The target was a Toxin/Nuclease N-terminal domain-containing protein from Bacillus.

Target sequence: MPDGSVVRSGTNYSGKFQEAHDASKASIQSRISNLESGGVKGTGEGTQTKKIKPTNERTAEYEEAMTKAARDLPPYSRKPNKPRDFEEKVVDDSTGITTYTFTSKKNGETYKVKYDKDGYPIFNSKYETSLSESYHIEPDSVQFKYLSQKLYDDIMKDPNLAKQFSPTDIELFKLGKKPKSVTWHHHQETGKMQLVDYYEHQVAGHTGGRAIWGGGDDGRTGKLKKIILEMIK

Starting minibinder sequence: MGDINLSPSGTRFLYQFTKSYLEVLAKKASPENKEFIEEFLKTIEDMEKKGTSATVLVRESRKFLRKLRKRMAQ

Structure prediction before any mutation:
Amino acid sequence: MPDGSVVRSGTNYSGKFQEAHDASKASIQSRISNLESGGVKGTGEGTQTKKIKPTNERTAEYEEAMTKAARDLPPYSRKPNKPRDFEEKVVDDSTGITTYTFTSKKNGETYKVKYDKDGYPIFNSKYETSLSESYHIEPDSVQFKYLSQKLYDDIMKDPNLAKQFSPTDIELFKLGKKPKSVTWHHHQETGKMQLVDYYEHQVAGHTGGRAIWGGGDDGRTGKLKKIILEMIK
Amino acid sequence: MGDINLSPSGTRFLYQFTKSYLEVLAKKASPENKEFIEEFLKTIEDMEKKGTSATVLVRESRKFLRKLRKRMAQ
Repeated sequence: MPDGSVVRSGTNYSGKFQEAHDASKASIQSRISNLESGGVKGTGEGTQTKKIKPTNERTAEYEEAMTKAARDLPPYSRKPNKPRDFEEKVVDDSTGITTYTFTSKKNGETYKVKYDKDGYPIFNSKYETSLSESYHIEPDSVQFKYLSQKLYDDIMKDPNLAKQFSPTDIELFKLGKKPKSVTWHHHQETGKMQLVDYYEHQVAGHTGGRAIWGGGDDGRTGKLKKIILEMIK
Repeated sequence: MGDINLSPSGTRFLYQFTKSYLEVLAKKASPENKEFIEEFLKTIEDMEKKGTSATVLVRESRKFLRKLRKRMAQ
């Protein structure tokens, strides 16, 4: 075993069940602040006889390259998309807020979604946080895993936040997953992320932060990540 | 794999990003490798001035970076 410390995890929080929780060890904690044992991997005890090439680890060089890319990336943004397929549109002239009424084809429920004067949606967020710059242009799968695990850490520190989620939801967040009823919304402010109702988000046509600061579909699908990773190998 | 189709915005960005990355490598390189990188940077910038498409600029810069990495690994 290496020097008494166990390098845990695969991707950011790919740890197994309960054992993925050992981030409290000091040297493991330092590596977790860079990545959760890489971007990543949890090695069962792969090869120990020579320098082990990390399979999932977020290296310092990778973090630096992704951060620089995020900072240098021009907006992909266009004017916000106008909502479509709404049943009702109400404009509040005093605030400039427009409220649209949508019905979800997925669950049959009706949602009233507000849009600010600039045309961006105003969702009722259940939790807000900011992505580290090195995550801004990662694909959704990487971002959402990181965010779910960050939410879990914050839940463990804040009983009022914890009350908003069922024990089943909290276990999913610990594993870097999320219940089907929620999703992560890219807010128009750089790096800002919100946990929102899935169906409300799904029915409300919009432009969000993925297009503004996150590299649009190039970022969302992992194309930017793949090219940057190839470049720095 | 090396032929990942990016949007036009993504392609232009990647060219600029790759160029910046080569400048960082030049700062850390031996004098010989620094000169090697700087000669390429002059070449690619001249191609850009002549109107070479971002797609070609990206392709050439990535080919150079692979060559540079091999050279530095020896």

Every structure and every verdict on binding here came from computation, not measurement.

The first variant carried L6F and S20I, and its predicted affinity was far lower than that of the starting design, which remained the baseline. In the binder's opening loop, L6 had rested against the target's D218, K223 and I227, while S20 on helix 1 had grazed target K68. The variant could not be placed reliably. Either larger side chain may have crowded the interface.

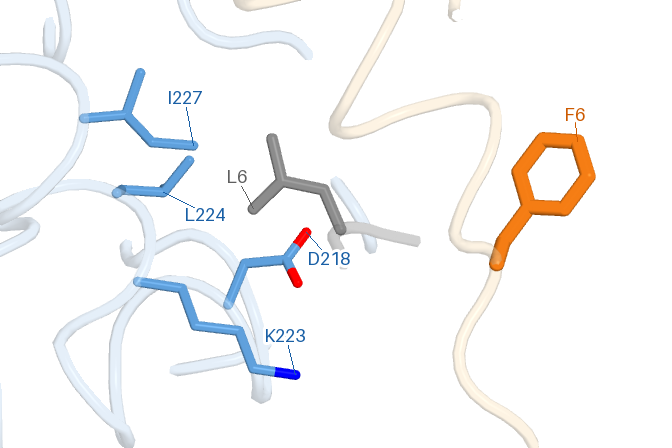
L6F overlaid on the earlier pose near target D218, K223 and I227, with the old side chain gray, the new one orange and target residues blue. These views use one predicted model apiece and draw its polar contacts as dashes; the discussion ignores those that don't recur across predictions.

After R62K and M72E, both on helix 3, predicted affinity improved greatly, making this the new baseline. Binder R62 had formed a salt bridge with target E230; K62 instead lay against target M231. Position 72 made no lasting contact in either form.

The binder also shifted: its I4 left the target, its S9 hydrogen-bonded to the backbone of target A211, and its R12 met target L73. This reseating may explain the gain, though neither edit can be credited alone.

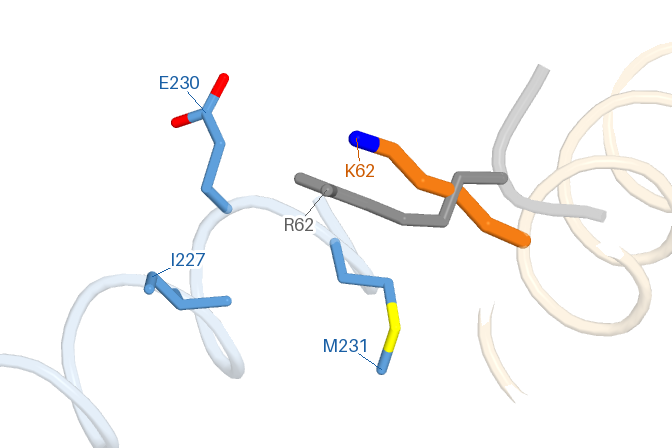
R62K beside target I227, E230 and M231.

Modelled binding with G10V and L14R worsened sharply. On helix 1, tiny G10 had brushed target G215, D218 and L224, and L14 had nestled against target I228 and M231. No dependable pose emerged. Valine may have needed too much room, or arginine's charge may have suited the oily patch poorly.

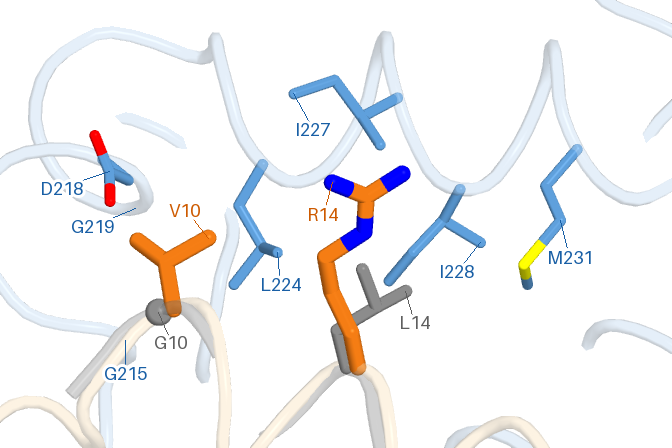
G10V and L14R overlaid on the earlier pose, near target G215, D218, L224, I228 and M231.

The F17L and Y21E variant had far lower predicted affinity than the baseline. Binder F17 had sat among target Y62, A65, M66, I228, M231 and I232; leucine kept only M231. The binder adopted a different pose, with its E21 forming a salt bridge to target R31. Removing both aromatic rings probably cost helix 1 an anchor.

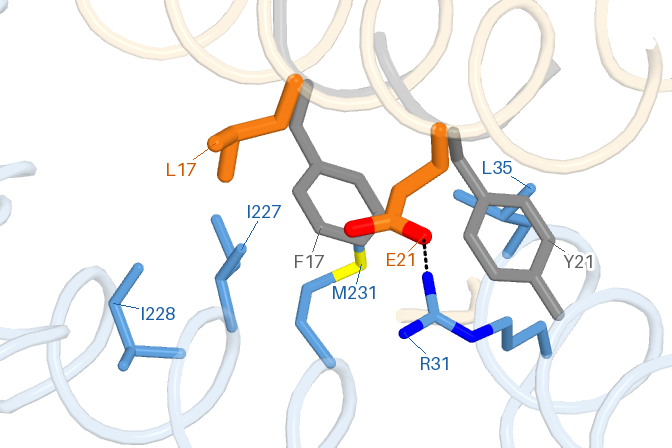
F17L and Y21E in the new pose, with target R31, L35 and M231.

Predicted affinity after F17W and K28N was essentially unchanged, so the baseline stayed. In a shifted pose, binder W17 still reached target A65, M66, I228 and I232, suggesting that another large hydrophobic ring could serve. Binder position 28 traded its salt bridge with target E61 for a hydrogen bond.

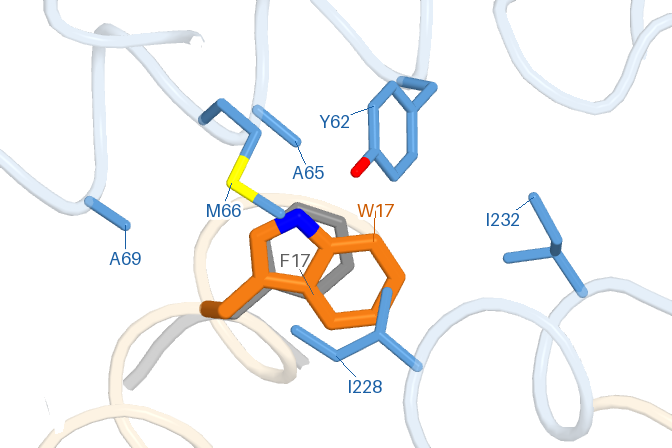
F17W among target Y62, A65, M66, I228 and I232.

With L14K and E23R, modelled binding deteriorated badly, and the pose became uncertain. One edit put a charge where binder L14 had met hydrophobic side chains. The other reversed the charge of binder E23, formerly paired with target K68. Either mismatch could have been responsible.

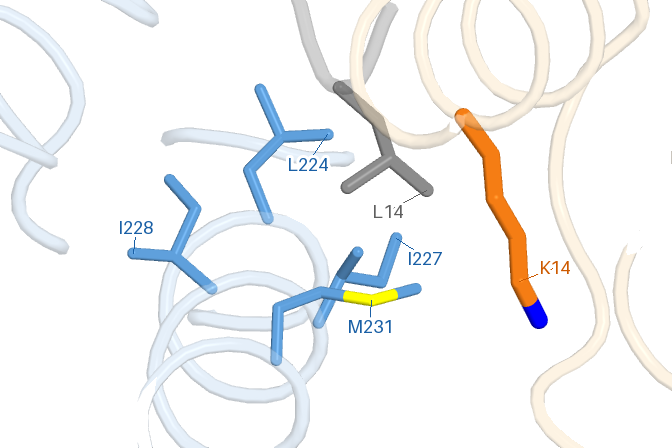
L14K near target L224, I227, I228 and M231.

For the S7L and V24I variant, computed affinity fell far below the baseline's. Binder S7, in the loop, had held target D218 through backbone and side-chain hydrogen bonds, and leucine has no hydroxyl to offer. Binder V24 had fitted against target E61, E64 and A65, perhaps with little space to spare. Without a trustworthy pose, both explanations remained tentative.

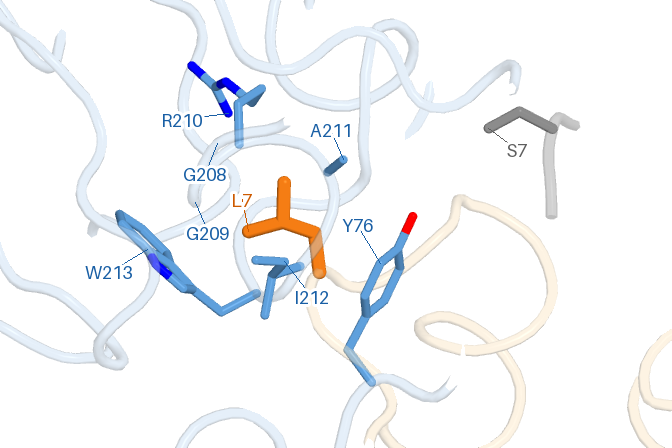
S7L overlaid on the earlier pose, near target Y76, A211 and I212.

Expected affinity after F17V and Y21W was greatly reduced. The binder sat differently, its small V17 reaching only target A69 and M231. Its W21 touched target E61, E64, A65 and M231, but a bigger ring there apparently could not replace the one lost at 17.

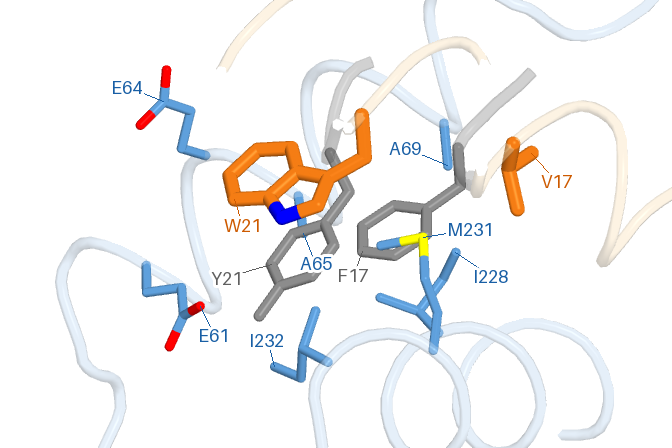
F17V and Y21W with target E61, E64, A65, A69 and M231.

Predicted binding with G10F and E23P suffered heavily, and no convincing arrangement was found. Phenylalanine probably overfilled the space around binder G10. Proline removed the charge that had paired with target K68 and, lacking a backbone amide hydrogen, may also have disrupted helix 1.

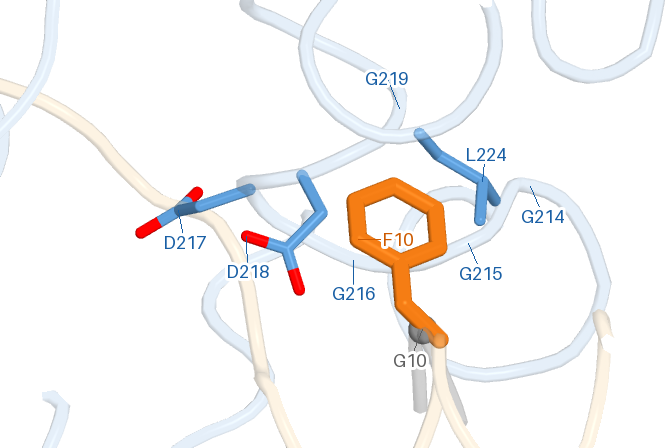
G10F overlaid on the earlier pose, near target G215, D218 and L224.

The L25E and R69I variant roughly matched the baseline in predicted affinity and was not kept. Binder E25 sat near the like charge of target E61. On helix 3, I69 still touched target I232 but gave up arginine's hydrogen bonds to the backbone of target M231, I232 and K233. Both changes looked unfavorable, and the contacts did not explain the tolerance.

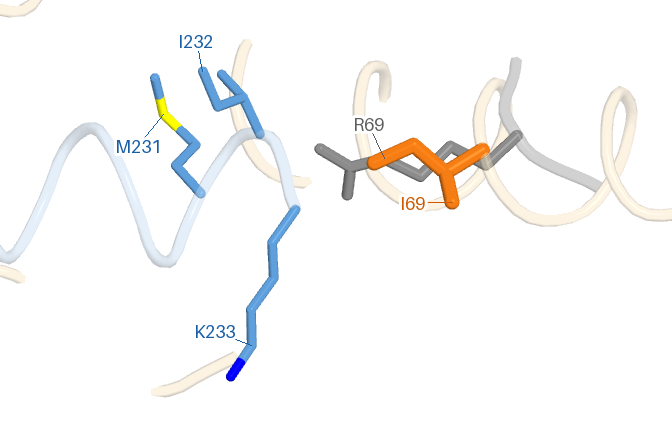
R69I beside target M231, I232 and K233.

After L14A and K27F, computed affinity dropped steeply. Binder A14 only skimmed target I227, losing leucine's contacts with target I228 and M231, and binder F27 lost lysine's salt bridge to target E64. The pose slid, restoring the binder's I4 contacts but separating its S9 from target A211. Alanine was plausibly too short to keep helix 1 seated.

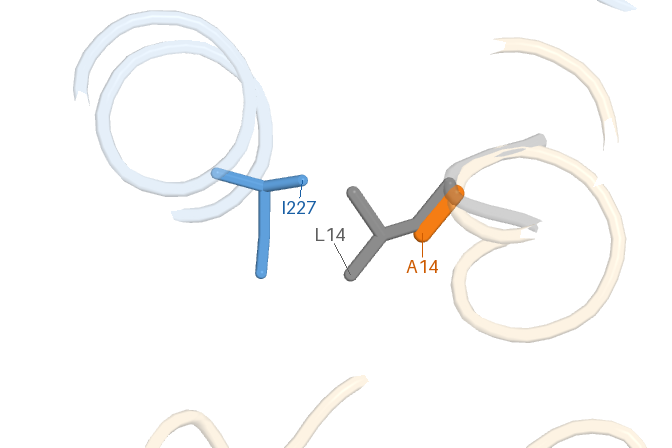
L14A in the new pose, beside target I227.

Modelled binding with K28R and L65V held about level, leaving the baseline in place. Binder R28 formed salt bridges with target E64 as well as E61, while the smaller V65 on helix 3 scarcely reached target M231. The effects may have cancelled, or both may have been minor.

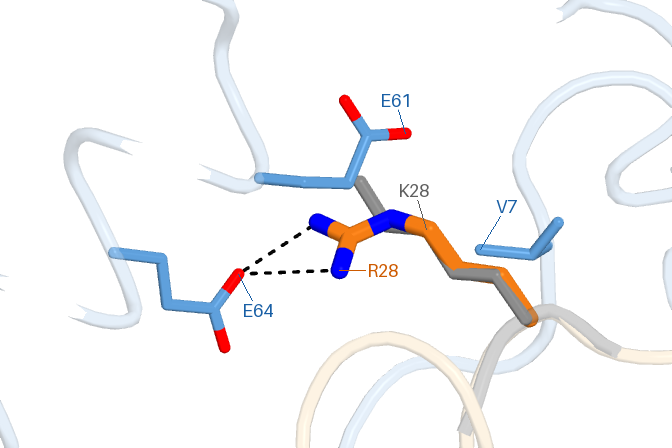
K28R with target V7, E61 and E64.

The Q16W and R69V variant was predicted to bind far more weakly than the baseline, and its placement was unresolved. Binder Q16 had lain against target A69, D72 and L73. Since a similar edit at binder position 69 had been tolerated, crowding by tryptophan seemed the likelier cause.

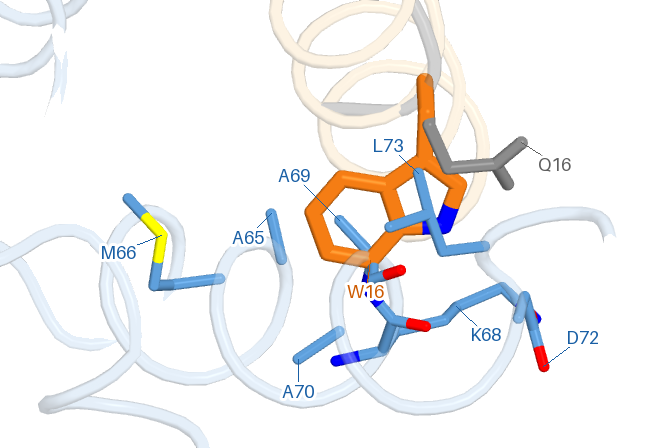
Q16W overlaid on the earlier pose, near target A69, D72 and L73.

Predicted affinity after R12Y and V24F was much reduced, with no reliable pose. Binder R12 had leaned on target L73 and Y76 while hydrogen-bonding to the backbone of target P74 and I212, a network tyrosine would struggle to reproduce. Phenylalanine may also have been too bulky for binder position 24.

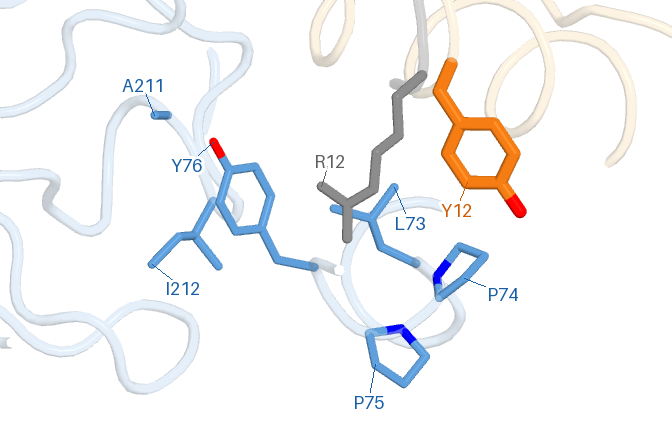
R12Y overlaid on the earlier pose, near target L73, P74, Y76 and I212.

Modelled binding with V58I and L65F improved, and this variant became the baseline. On helix 3, V58 had made no persistent contact, but I58 reached target I227 and M231. Binder F65 met target I232, where leucine had met M231. The binder's S61 and K62 also gained contacts with target M231 and E230, respectively. Together, the larger side chains seemed to cover this hydrophobic stretch more fully.

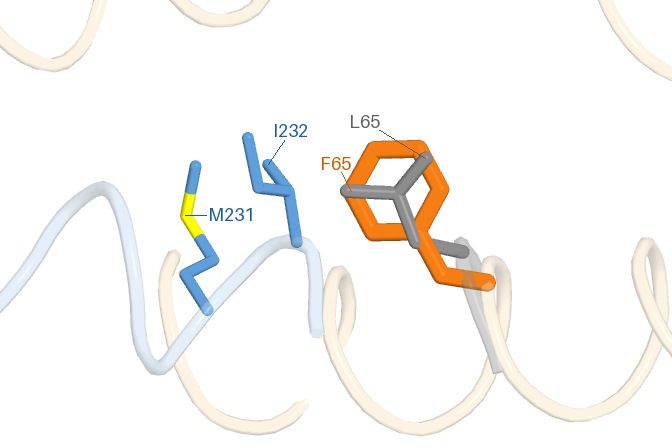
L65F beside target M231 and I232.

The F17Y and V24H variant's predicted affinity was far below that of the new baseline. Binder Y17 hydrogen-bonded to the backbone of target A65 but lost target Y62 and M66, while binder H24 hydrogen-bonded to target E64. The pose moved, pulling the binder's S9 off target A211. New polar bonds apparently did not repay the lost packing.

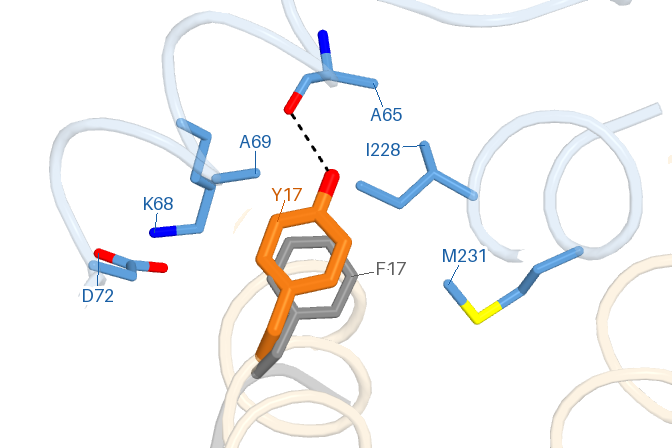
F17Y in the new pose, with target A65, K68, A69 and I228.

After L14I and K62L, expected affinity fell sharply. Binder I14 touched target I227 instead of I228 and M231, and binder L62 stayed beside target E230 without the salt bridge. The binder shifted and its S9 again lost its hold. Isoleucine's branching near the backbone, the missing charge, or both may have been at fault.

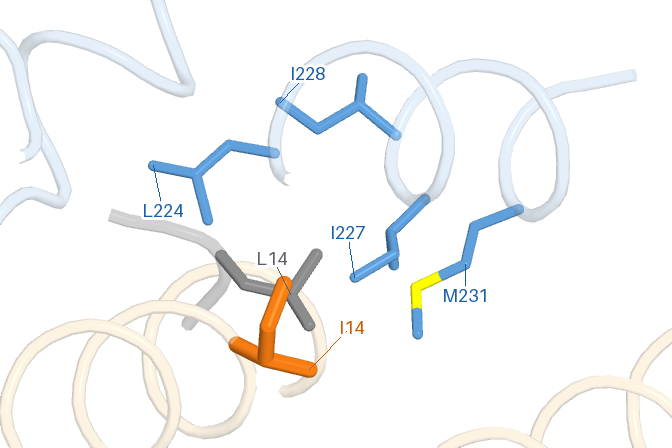
L14I near target L224, I227, I228 and M231.

Predicted binding with S9Q and E72S held roughly steady, and the edits were not adopted. Binder Q9 hydrogen-bonded to target Y76 instead of the backbone of target A211, seemingly an even trade. Binder position 72 still had no stable contact.

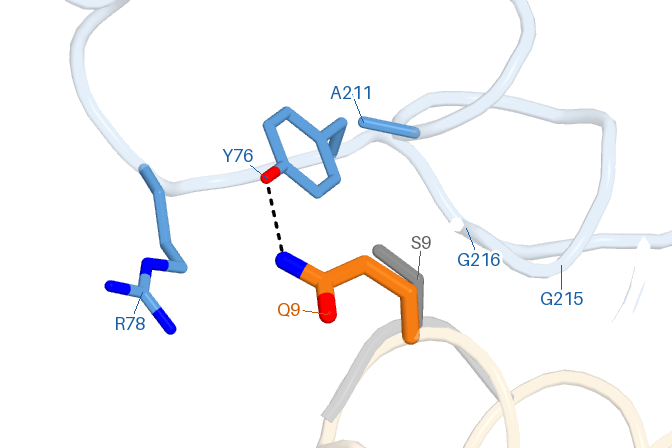
S9Q with target Y76, A211, G215 and G216.

The best design overall carried V58I, R62K, L65F and M72E. It had a confidently modelled interface and was predicted to bind far better than the starting design.

Final sequence: MGDINLSPSGTRFLYQFTKSYLEVLAKKASPENKEFIEEFLKTIEDMEKKGTSATVLIRESKKFFRKLRKREAQ

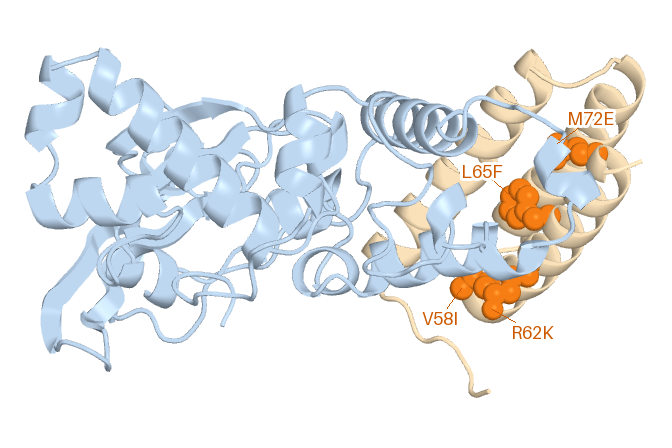
The final complex, with the target pale blue, the binder pale orange and side chains that differ from the start as orange spheres.

For this target, the predictions favored a hydrophobic core on binder helix 1: F13 against target M66, L73 and L224, leucine at 14 against target I228 and M231, and phenylalanine or tryptophan at 17 against target A65, M66 and I228, with binder Y21 alongside. Helix 3 did best with the larger hydrophobic pair I58 and F65 covering target I227, M231 and I232. Around that core, the favored binder made hydrogen bonds through its S7, S9 and R12, and matched charges: its E23 to target K68, its K27 and K28 to target E64, and its K62 to target E230. Binder positions 9, 25, 28, 69 and 72 allowed some variation.

Because edits came in pairs, the warnings are inferences. The predictions disfavored variants with charge or a different shape at binder position 14, a smaller side chain or tyrosine at 17, added bulk at 6, 10, 16 or 24, or loss of the hydrogen-bonding serine at 7 or arginine at 12.